Client: The target is a DUF2087 domain-containing protein from Bacillaceae.

Target sequence: MTNPQDEIKGFFNEKGQLKSWPAKRSKKLIAVNFLAGKFAEGRTYSEKEVNAILDEWHLFGDSALLRRELFENKWLDRTLDGSQYWKKGSNV

Starting nanobody, numbered sequentially: QVQLQESGGGLVQAGGSLRLSCVASGRTFSDNIMVWFRQAPGKERKFVAAIFEGATLYAESVKGRFTISRDNAKNTVHLQMNSLKPEDTAVYYCHSVDLSTRVEYWGKGTQVTVSS

In silico complex, binder last:
């Protein structure tokens, strides 16, 4: 068994805030999925509003990274100039 | 269509253990993120643990006590809960996310009650 902190360390604290950015891709995808859940469908957000939500839900001061990950993993979409973001549809 | 069914909840004494199962039906979910959430009465639903491609993440409050695992052949996810405390009392929900479509599924939940 490896160091329990390294193997079973929570990347989220008890309030659901992301404590650190995982190195492993599969963990990154889990984290990004959780952050996507903080955005409402049917609403548009400015870049500053996206950053503000992300700043509430992570603790390492890199909302630009997380915003990019949400866009690249297709959780958020945006206008070409980045002035508006919205949650991509997920209905079945 | 995926349907999720949780089982394994119940009443247990503090310090005890339970093993929850979540069985998916309809389609395979091997490429999905599988998540356990829990909701105590009057509280928000809170993240417990997640698994995707063998990688796991845990809430700090359960680290070292709970273990999430997955059996893709049986379309089943498990949550082994050890060293249970009264504050673990909640309805536990299984949640599935298909990353390619972003479709999400929720189970109906299973009650876990930990008595002192």
């Amino acid at each position: 068994m490896t160091n329990p902190q390294d193997e079973i360390k929570g990347f989220f604290n008890e309030k659901g805030q992301l404590k650190s950015w995982p190195a492993k891709r599969s963990k990154k995808l889990i984290a990004v999925n959780f952050l996507a859940g903080k955005f409402a469908e049917g609403r548009t957000y400015s870049e500053k509003e996206v950053n503000a939500i992300l700043d509430e839900w992570h603790l390492f001061g890199d909302s630009a990274l997380l915003r990019r990950e949400l866009f690249e993993n297709k959780w958020l979409d945006r206008t070409l100039d980045g002035s508006q973001y919205w949650k991509k549809g997920s209905n079945v | 269509q995926v349907q999720l069914q949780e089982s394994g909840g119940g009443l247990v004494q503090a310090g005890g253990s339970l093993r929850l199962s979540c069985v998916a039906s309809g389609r395979t979910f091997s490429d999905n993120i599988m998540v356990w959430f829990r909701q105590a009465p009057g509280k928000e639903r809170k993240f417990v643990a997640a698994i995707f491609e063998g990688a796991t993440l845990y809430a700090e409050s359960v680290k070292g006590r709970f273990t999430i695992s997955r059996d893709n052949a049986k379309n089943t996810v498990h949550l082994q809960m050890n060293s249970l405390k009264p504050e673990d009392t909640a309805v536990y929900y299984c949640h599935s996310v298909d990353l390619s479509t972003r479709v999400e599924y929720w189970g109906k939940g299973t009650q876990v009650t930990v008595s002192s």

Consultant: All structures and binding effects here come from computer prediction rather than laboratory measurement.

Client: What does I33D + Y58F do to the nanobody?

Consultant: It gives a predicted loss, so the starting design remains the template. I33 in CDR1 packs against target I30 and N33, while Y58 in CDR2 only grazes target G10, F11 and F12. The variant has no reliable pose. A charge beside I30 may be costly, but the two substitutions cannot be separated.

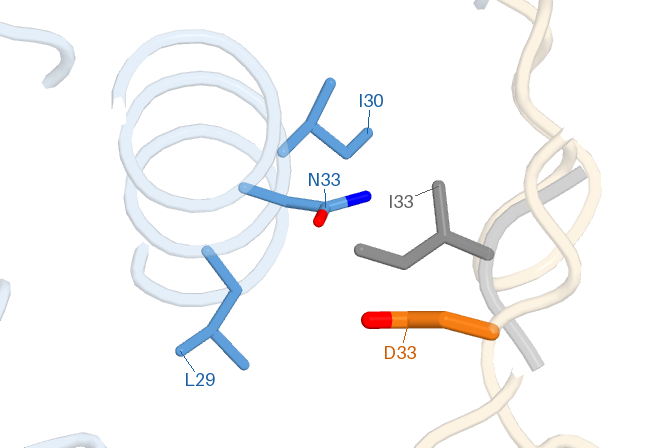
I33D near target L29, I30 and N33, with the old side chain gray, the new one orange and target residues blue. Only one of the repeated predictions is pictured each time, with dashes for its possible hydrogen bonds; the text follows the consensus of the predictions, so the two can differ.

Client: And A55N + L57S?

Consultant: A loss is predicted. In CDR2, A55 rests on target S26 and K27, and L57 on target F11, F12, K27 and I30. With both replaced, the binder cannot be placed confidently. Small, polar serine probably covers that largely hydrophobic patch poorly, though asparagine may contribute.

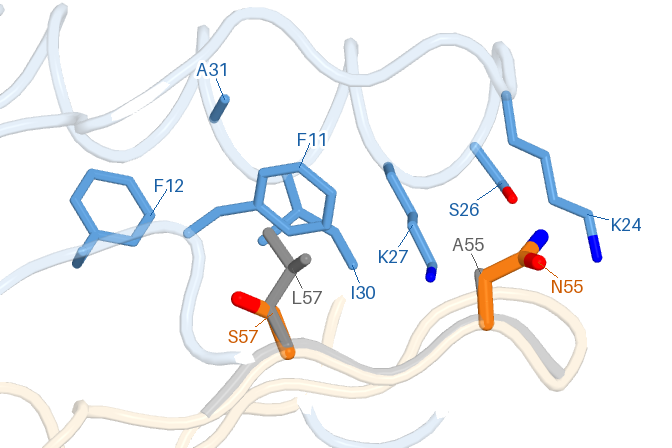
A55N + L57S laid onto the template's pose, near target F11, F12, S26, K27 and I30.

Client: How does R102L fare?

Consultant: It brings a predicted loss. R102 in CDR3 hydrogen-bonds to the backbone of target K74 and packs against target W75, despite the like charge of target K88 nearby. The leucine variant's pose is uncertain. Arginine's reach and hydrogen bonding, which leucine lacks, seem to outweigh any repulsion.

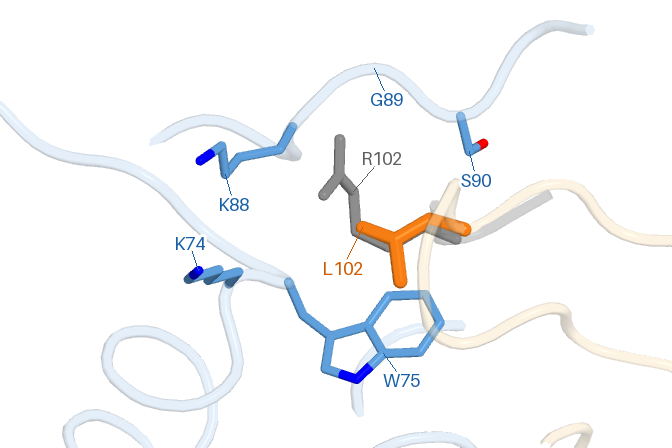
R102L laid onto the template's pose, near target K74, W75 and K88.

Client: What about F52M + A55V?

Consultant: The pair is a predicted loss. F52 in CDR2 lies against the target helix at S26, L29 and I30, with binder A55 at S26 and K27. No dependable pose emerges afterwards. Methionine gives up a broad aromatic face and valine adds branching, and either could spoil the fit.

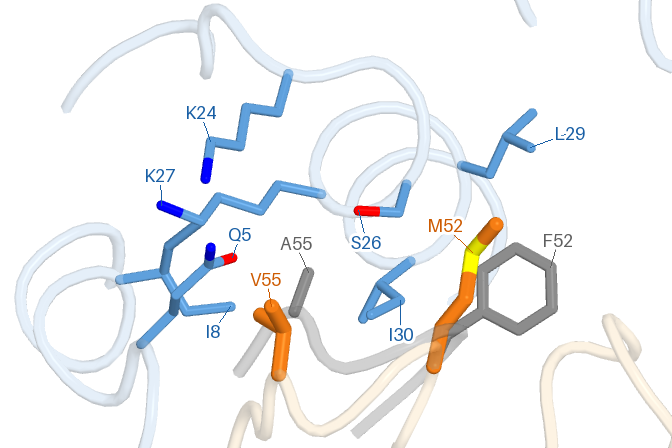
F52M + A55V near target S26, K27, L29 and I30.

Client: What happens with L57M?

Consultant: That is a predicted gain, and the variant becomes the template. Methionine touches the same target residues as leucine: F11, F12, K27 and I30. The contacts alone don't explain the gain, but a flexible, unbranched side chain may settle better against the aromatic rings.

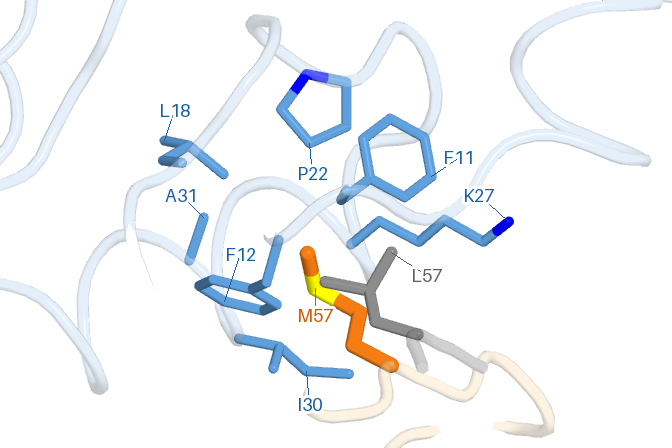
L57M near target F11, F12, K27 and I30.

Client: And E53G + M57L?

Consultant: The predicted loss is large. E53 in CDR2 only brushes target S26, whereas M57 covers the patch around target F11 and F12. The variant has no trustworthy pose. Restoring leucine undoes the earlier gain, and glycine may also loosen the loop.

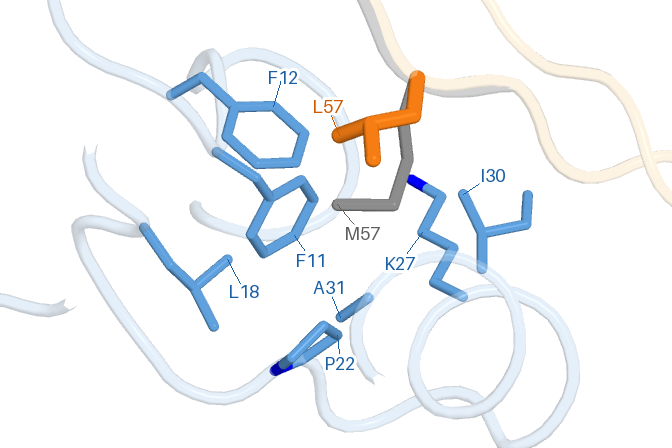
M57L laid onto the template's pose, near target F11, F12, K27 and I30.

Client: What does I51W do?

Consultant: The prediction is essentially unchanged, so the template keeps isoleucine. Both side chains at this CDR2 position make only glancing contact with target I30, so the extra bulk apparently finds nothing to pack against.

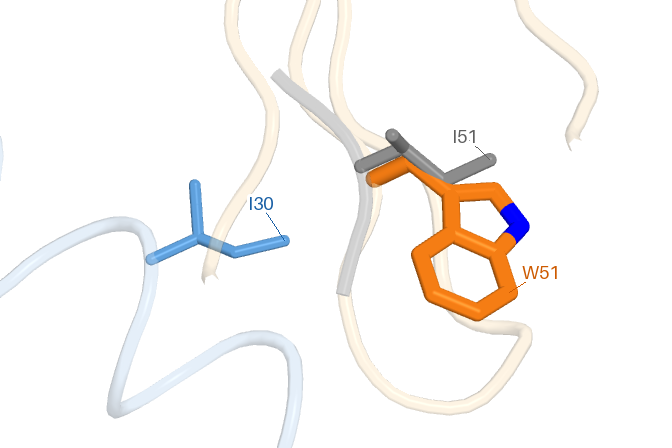
I51W near target I30.

Client: How about Y58R + L99P?

Consultant: This gives a large predicted gain, and both substitutions enter the template. Binder position 58 just grazes target F12, before and after. In CDR3, L99 packs on target L29, while P99 only skims target N73. These contacts don't account for the gain. Proline might stiffen the loop in a useful shape, but neither substitution can take sole credit.

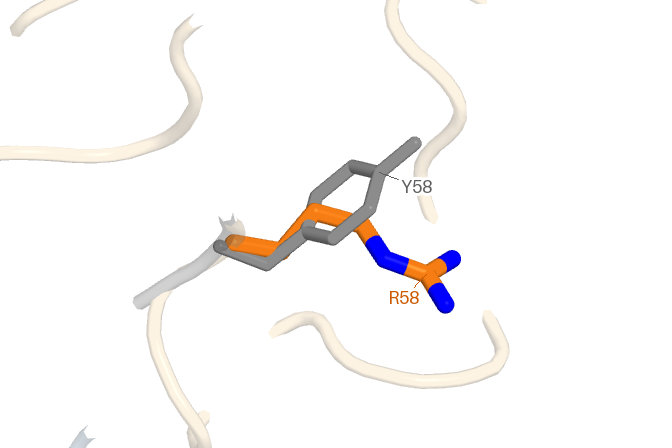
Y58R, with no target residue close enough to draw.

Client: And A50W + T56D?

Consultant: A large loss is predicted, with no reliable pose. In the template's CDR2, A50 packs against target I30 and T56 lightly touches target K27. Tryptophan probably overfills the space alanine occupies, although the aspartate's share is unknown.

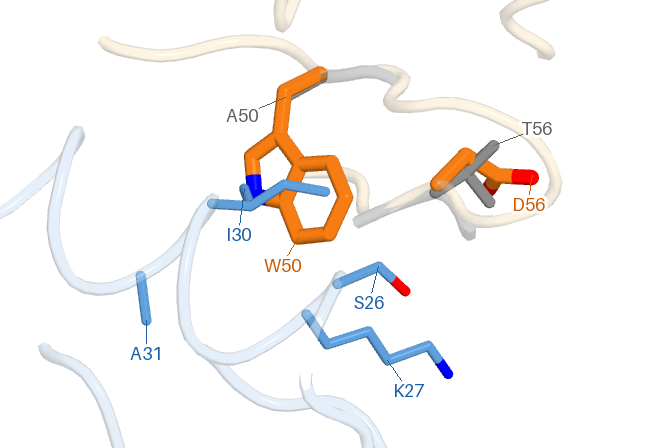
A50W + T56D laid onto the template's pose, near target S26, K27 and I30.

Client: What comes of Y105I?

Consultant: It is predicted to be neutral, and the template stays. Neither side chain at this CDR3 position holds a steady contact with the target, which likely explains the indifference.

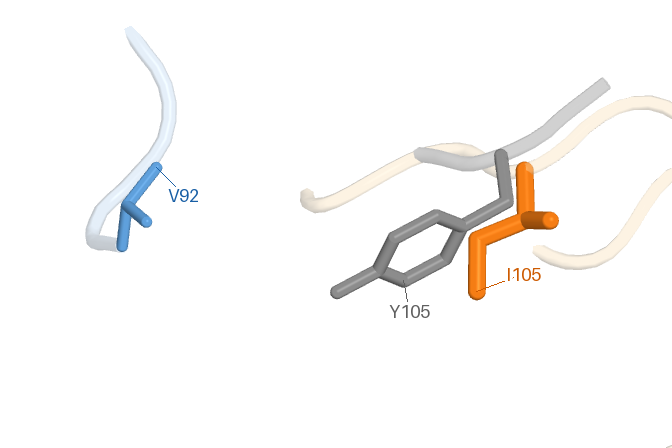
Y105I near target V92.

Client: What about V35T + R58M?

Consultant: Together they yield a predicted gain and form the new template. Position 35 in CDR1 still only brushes target N33, and position 58 does likewise with target F12. Elsewhere, binder R102 now packs against target K88. The benefit may be indirect, and it cannot be assigned to either substitution.

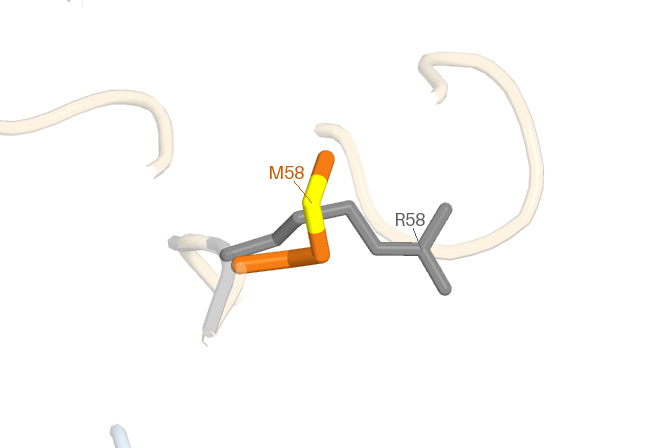
R58M, with no target residue close enough to draw.

Client: And F52Y?

Consultant: There is no appreciable predicted change, so phenylalanine stays. Tyrosine keeps the packing against target S26, L29 and I30. The ring seems to do the work, with little added by the hydroxyl.

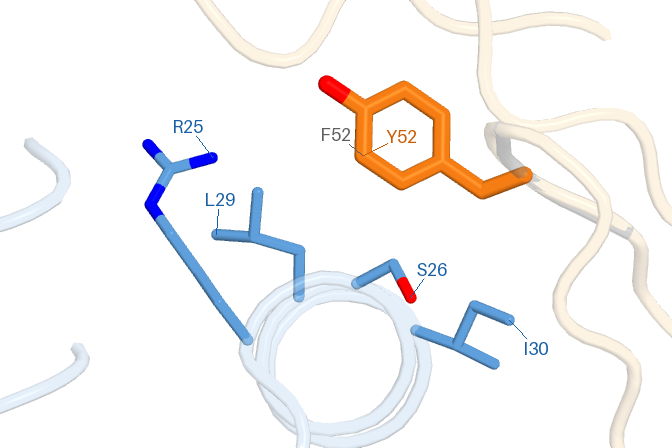
F52Y near target S26, L29 and I30.

Client: How does A50D fare?

Consultant: It causes a large predicted loss. Aspartate still touches target I30 and adds a hydrogen bond to target N33, but the pose shifts. Binder I33, T35 and M57 pick up contacts with target W75, N33 and F34, respectively. Meanwhile, binder F47, A55 and M57 lose their respective contacts with target F12, K27 and F11. A larger, charged group beside I30 seems to disrupt more than the new bonds repay.

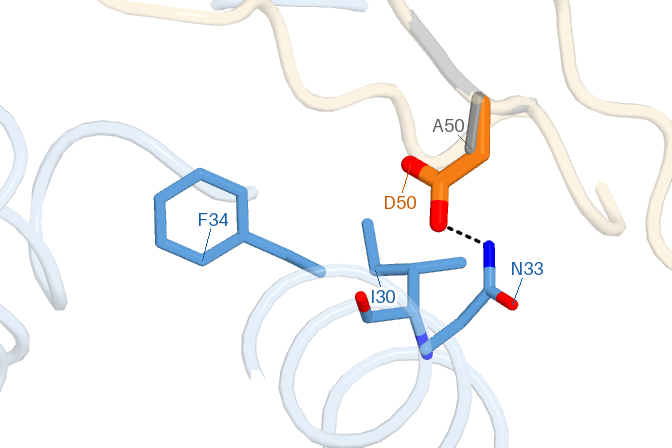
A50D near target I30, N33 and F34, with the old binder laid onto the new pose.

Client: What about I33F + I51P?

Consultant: The result is a large predicted loss, without a credible pose. Binder I33 now nestles against target L29, I30 and N33, while binder I51 hardly reaches I30. Phenylalanine may crowd the helix, or proline may distort the start of CDR2.

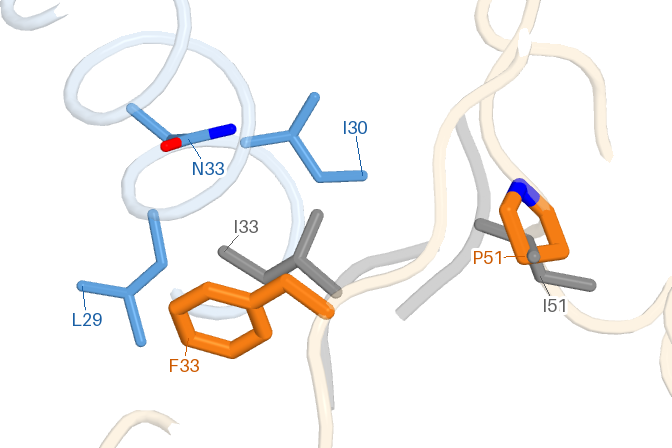
I33F + I51P laid onto the template's pose, near target L29, I30 and N33.

Client: And A50H + A55T?

Consultant: The predicted loss is large here too. The binder's alanines sit against target I30 and K27, respectively, and the variant cannot be placed with confidence. Histidine fits the pattern of larger residues faring poorly at 50, though threonine could share the blame.

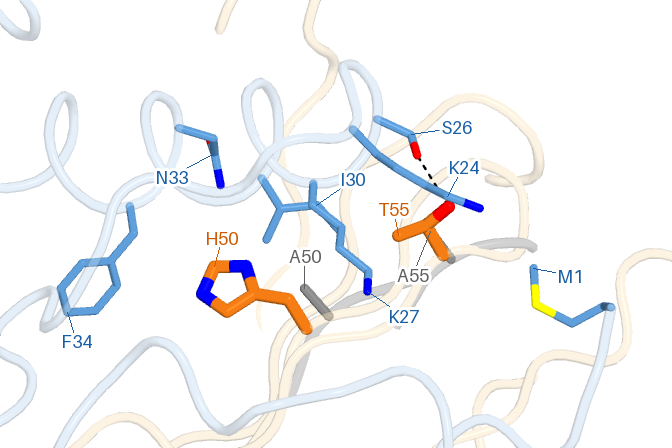
A50H + A55T near target S26, K27, I30 and N33.

Client: What does A55T + V97P do?

Consultant: It produces a large predicted loss. Threonine keeps alanine's contact with target K27, reaches target I30 and hydrogen-bonds to target S26. In CDR3, P97 packs on target W75 as valine does. Binder E53 and E104 gain salt bridges to target R25 and K87, and binder R102 bonds to target N73's backbone. However, binder E60 leaves target N13 and E14, and binder T101 loses its backbone hydrogen bond with target N91. Those losses may outweigh the additions, or proline may strain CDR3.

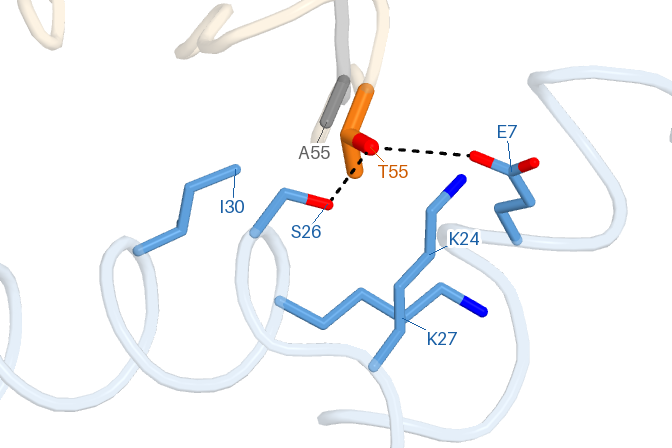
A55T near target S26, K27 and I30.

Client: How about I33L + M57L?

Consultant: A large loss is predicted, and the pose becomes uncertain. The template uses I33 against target L29, I30 and N33, and M57 against target F11, F12, K27 and I30. Both replacements stay hydrophobic, so shape probably matters. Leucine is already the less favored choice at 57, which leaves the effect of I33L unclear.

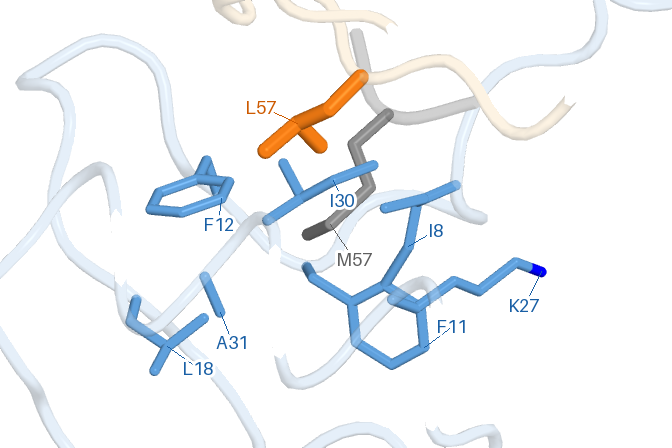
M57L near target F11, F12, K27 and I30.

Client: And T56I?

Consultant: Predicted binding stays about level, so the template retains threonine. Either residue only skims target K27. Binder A55 picks up a contact with target S26, with no evident benefit.

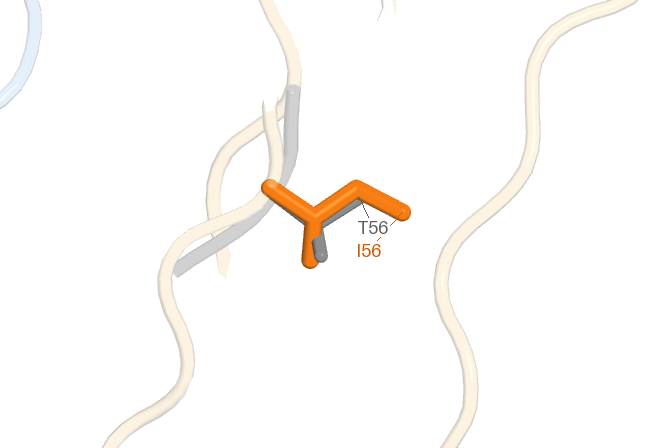
T56I, with no target residue close enough to draw.

Client: What about T56Y + V103T?

Consultant: That makes for a large predicted loss. Tyrosine grazes target I30 as well as K27. In CDR3, V103 packs on target V92, whereas threonine instead hydrogen-bonds to target N91's backbone. Binder A55 reaches target K24, and binder E60 trades target E14 for a backbone bond with target F12 and a salt bridge to target K19. Losing the hydrophobic contact with V92 may be the cost, but tyrosine's bulk cannot be excluded.

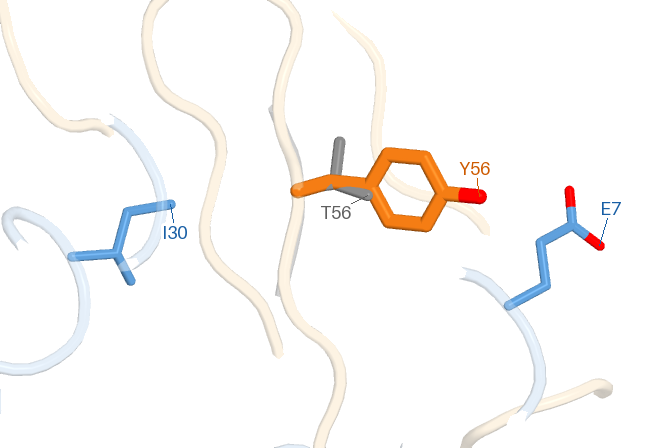
T56Y near target E7 and I30.

Client: Which design comes out best overall?

Consultant: The template carrying V35T + L57M + Y58M + L99P relative to the start. It shows a large predicted gain and a confidently modelled interface.

Final sequence: QVQLQESGGGLVQAGGSLRLSCVASGRTFSDNIMTWFRQAPGKERKFVAAIFEGATMMAESVKGRFTISRDNAKNTVHLQMNSLKPEDTAVYYCHSVDPSTRVEYWGKGTQVTVSS

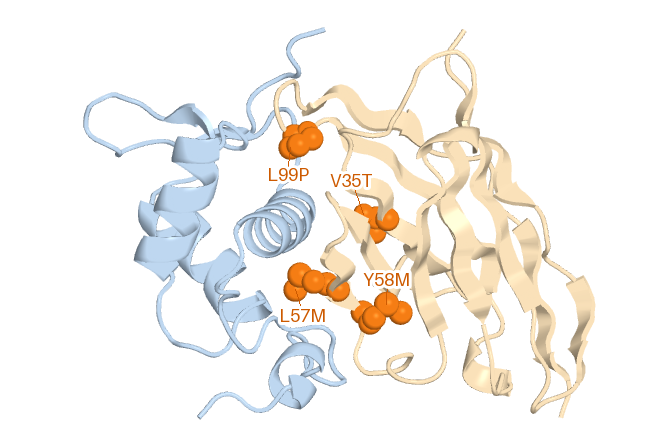
The final complex, with the target pale blue, the binder pale orange and side chains that differ from the start as orange spheres.

Client: What does this target want from a binder?

Consultant: The predictions favor close, mostly hydrophobic packing around target I30. That means isoleucine at binder position 33, a small alanine at 50, an aromatic ring at 52 and methionine rather than leucine at 57, which also covers target F11 and F12. Binder A55 rests on target K27, and every variant enlarging it loses, though always alongside another substitution. In the framework, F47 packs against target F12 and F34, E60 meets target N13 and E14, and K63 hydrogen-bonds to target I8's backbone.

In CDR3, the predictions favor arginine at 102, which bonds to the backbones of target K74 and G89 and packs against target W75 and K88. Binder V97 and V103 supply nonpolar contacts with target W75 and V92, and binder T101 pairs its backbone with target N91. T35, M58 and P99 are worth keeping, although their individual contributions are unresolved.

The predictions argue against charge or bulk at binder position 50, replacing I33 or R102, and giving up hydrophobic packing for extra polar bonds. Binder positions 51, 56 and 105 each tolerate a hydrophobic replacement without predicted benefit, so the fit matters most at the positions that press against the target.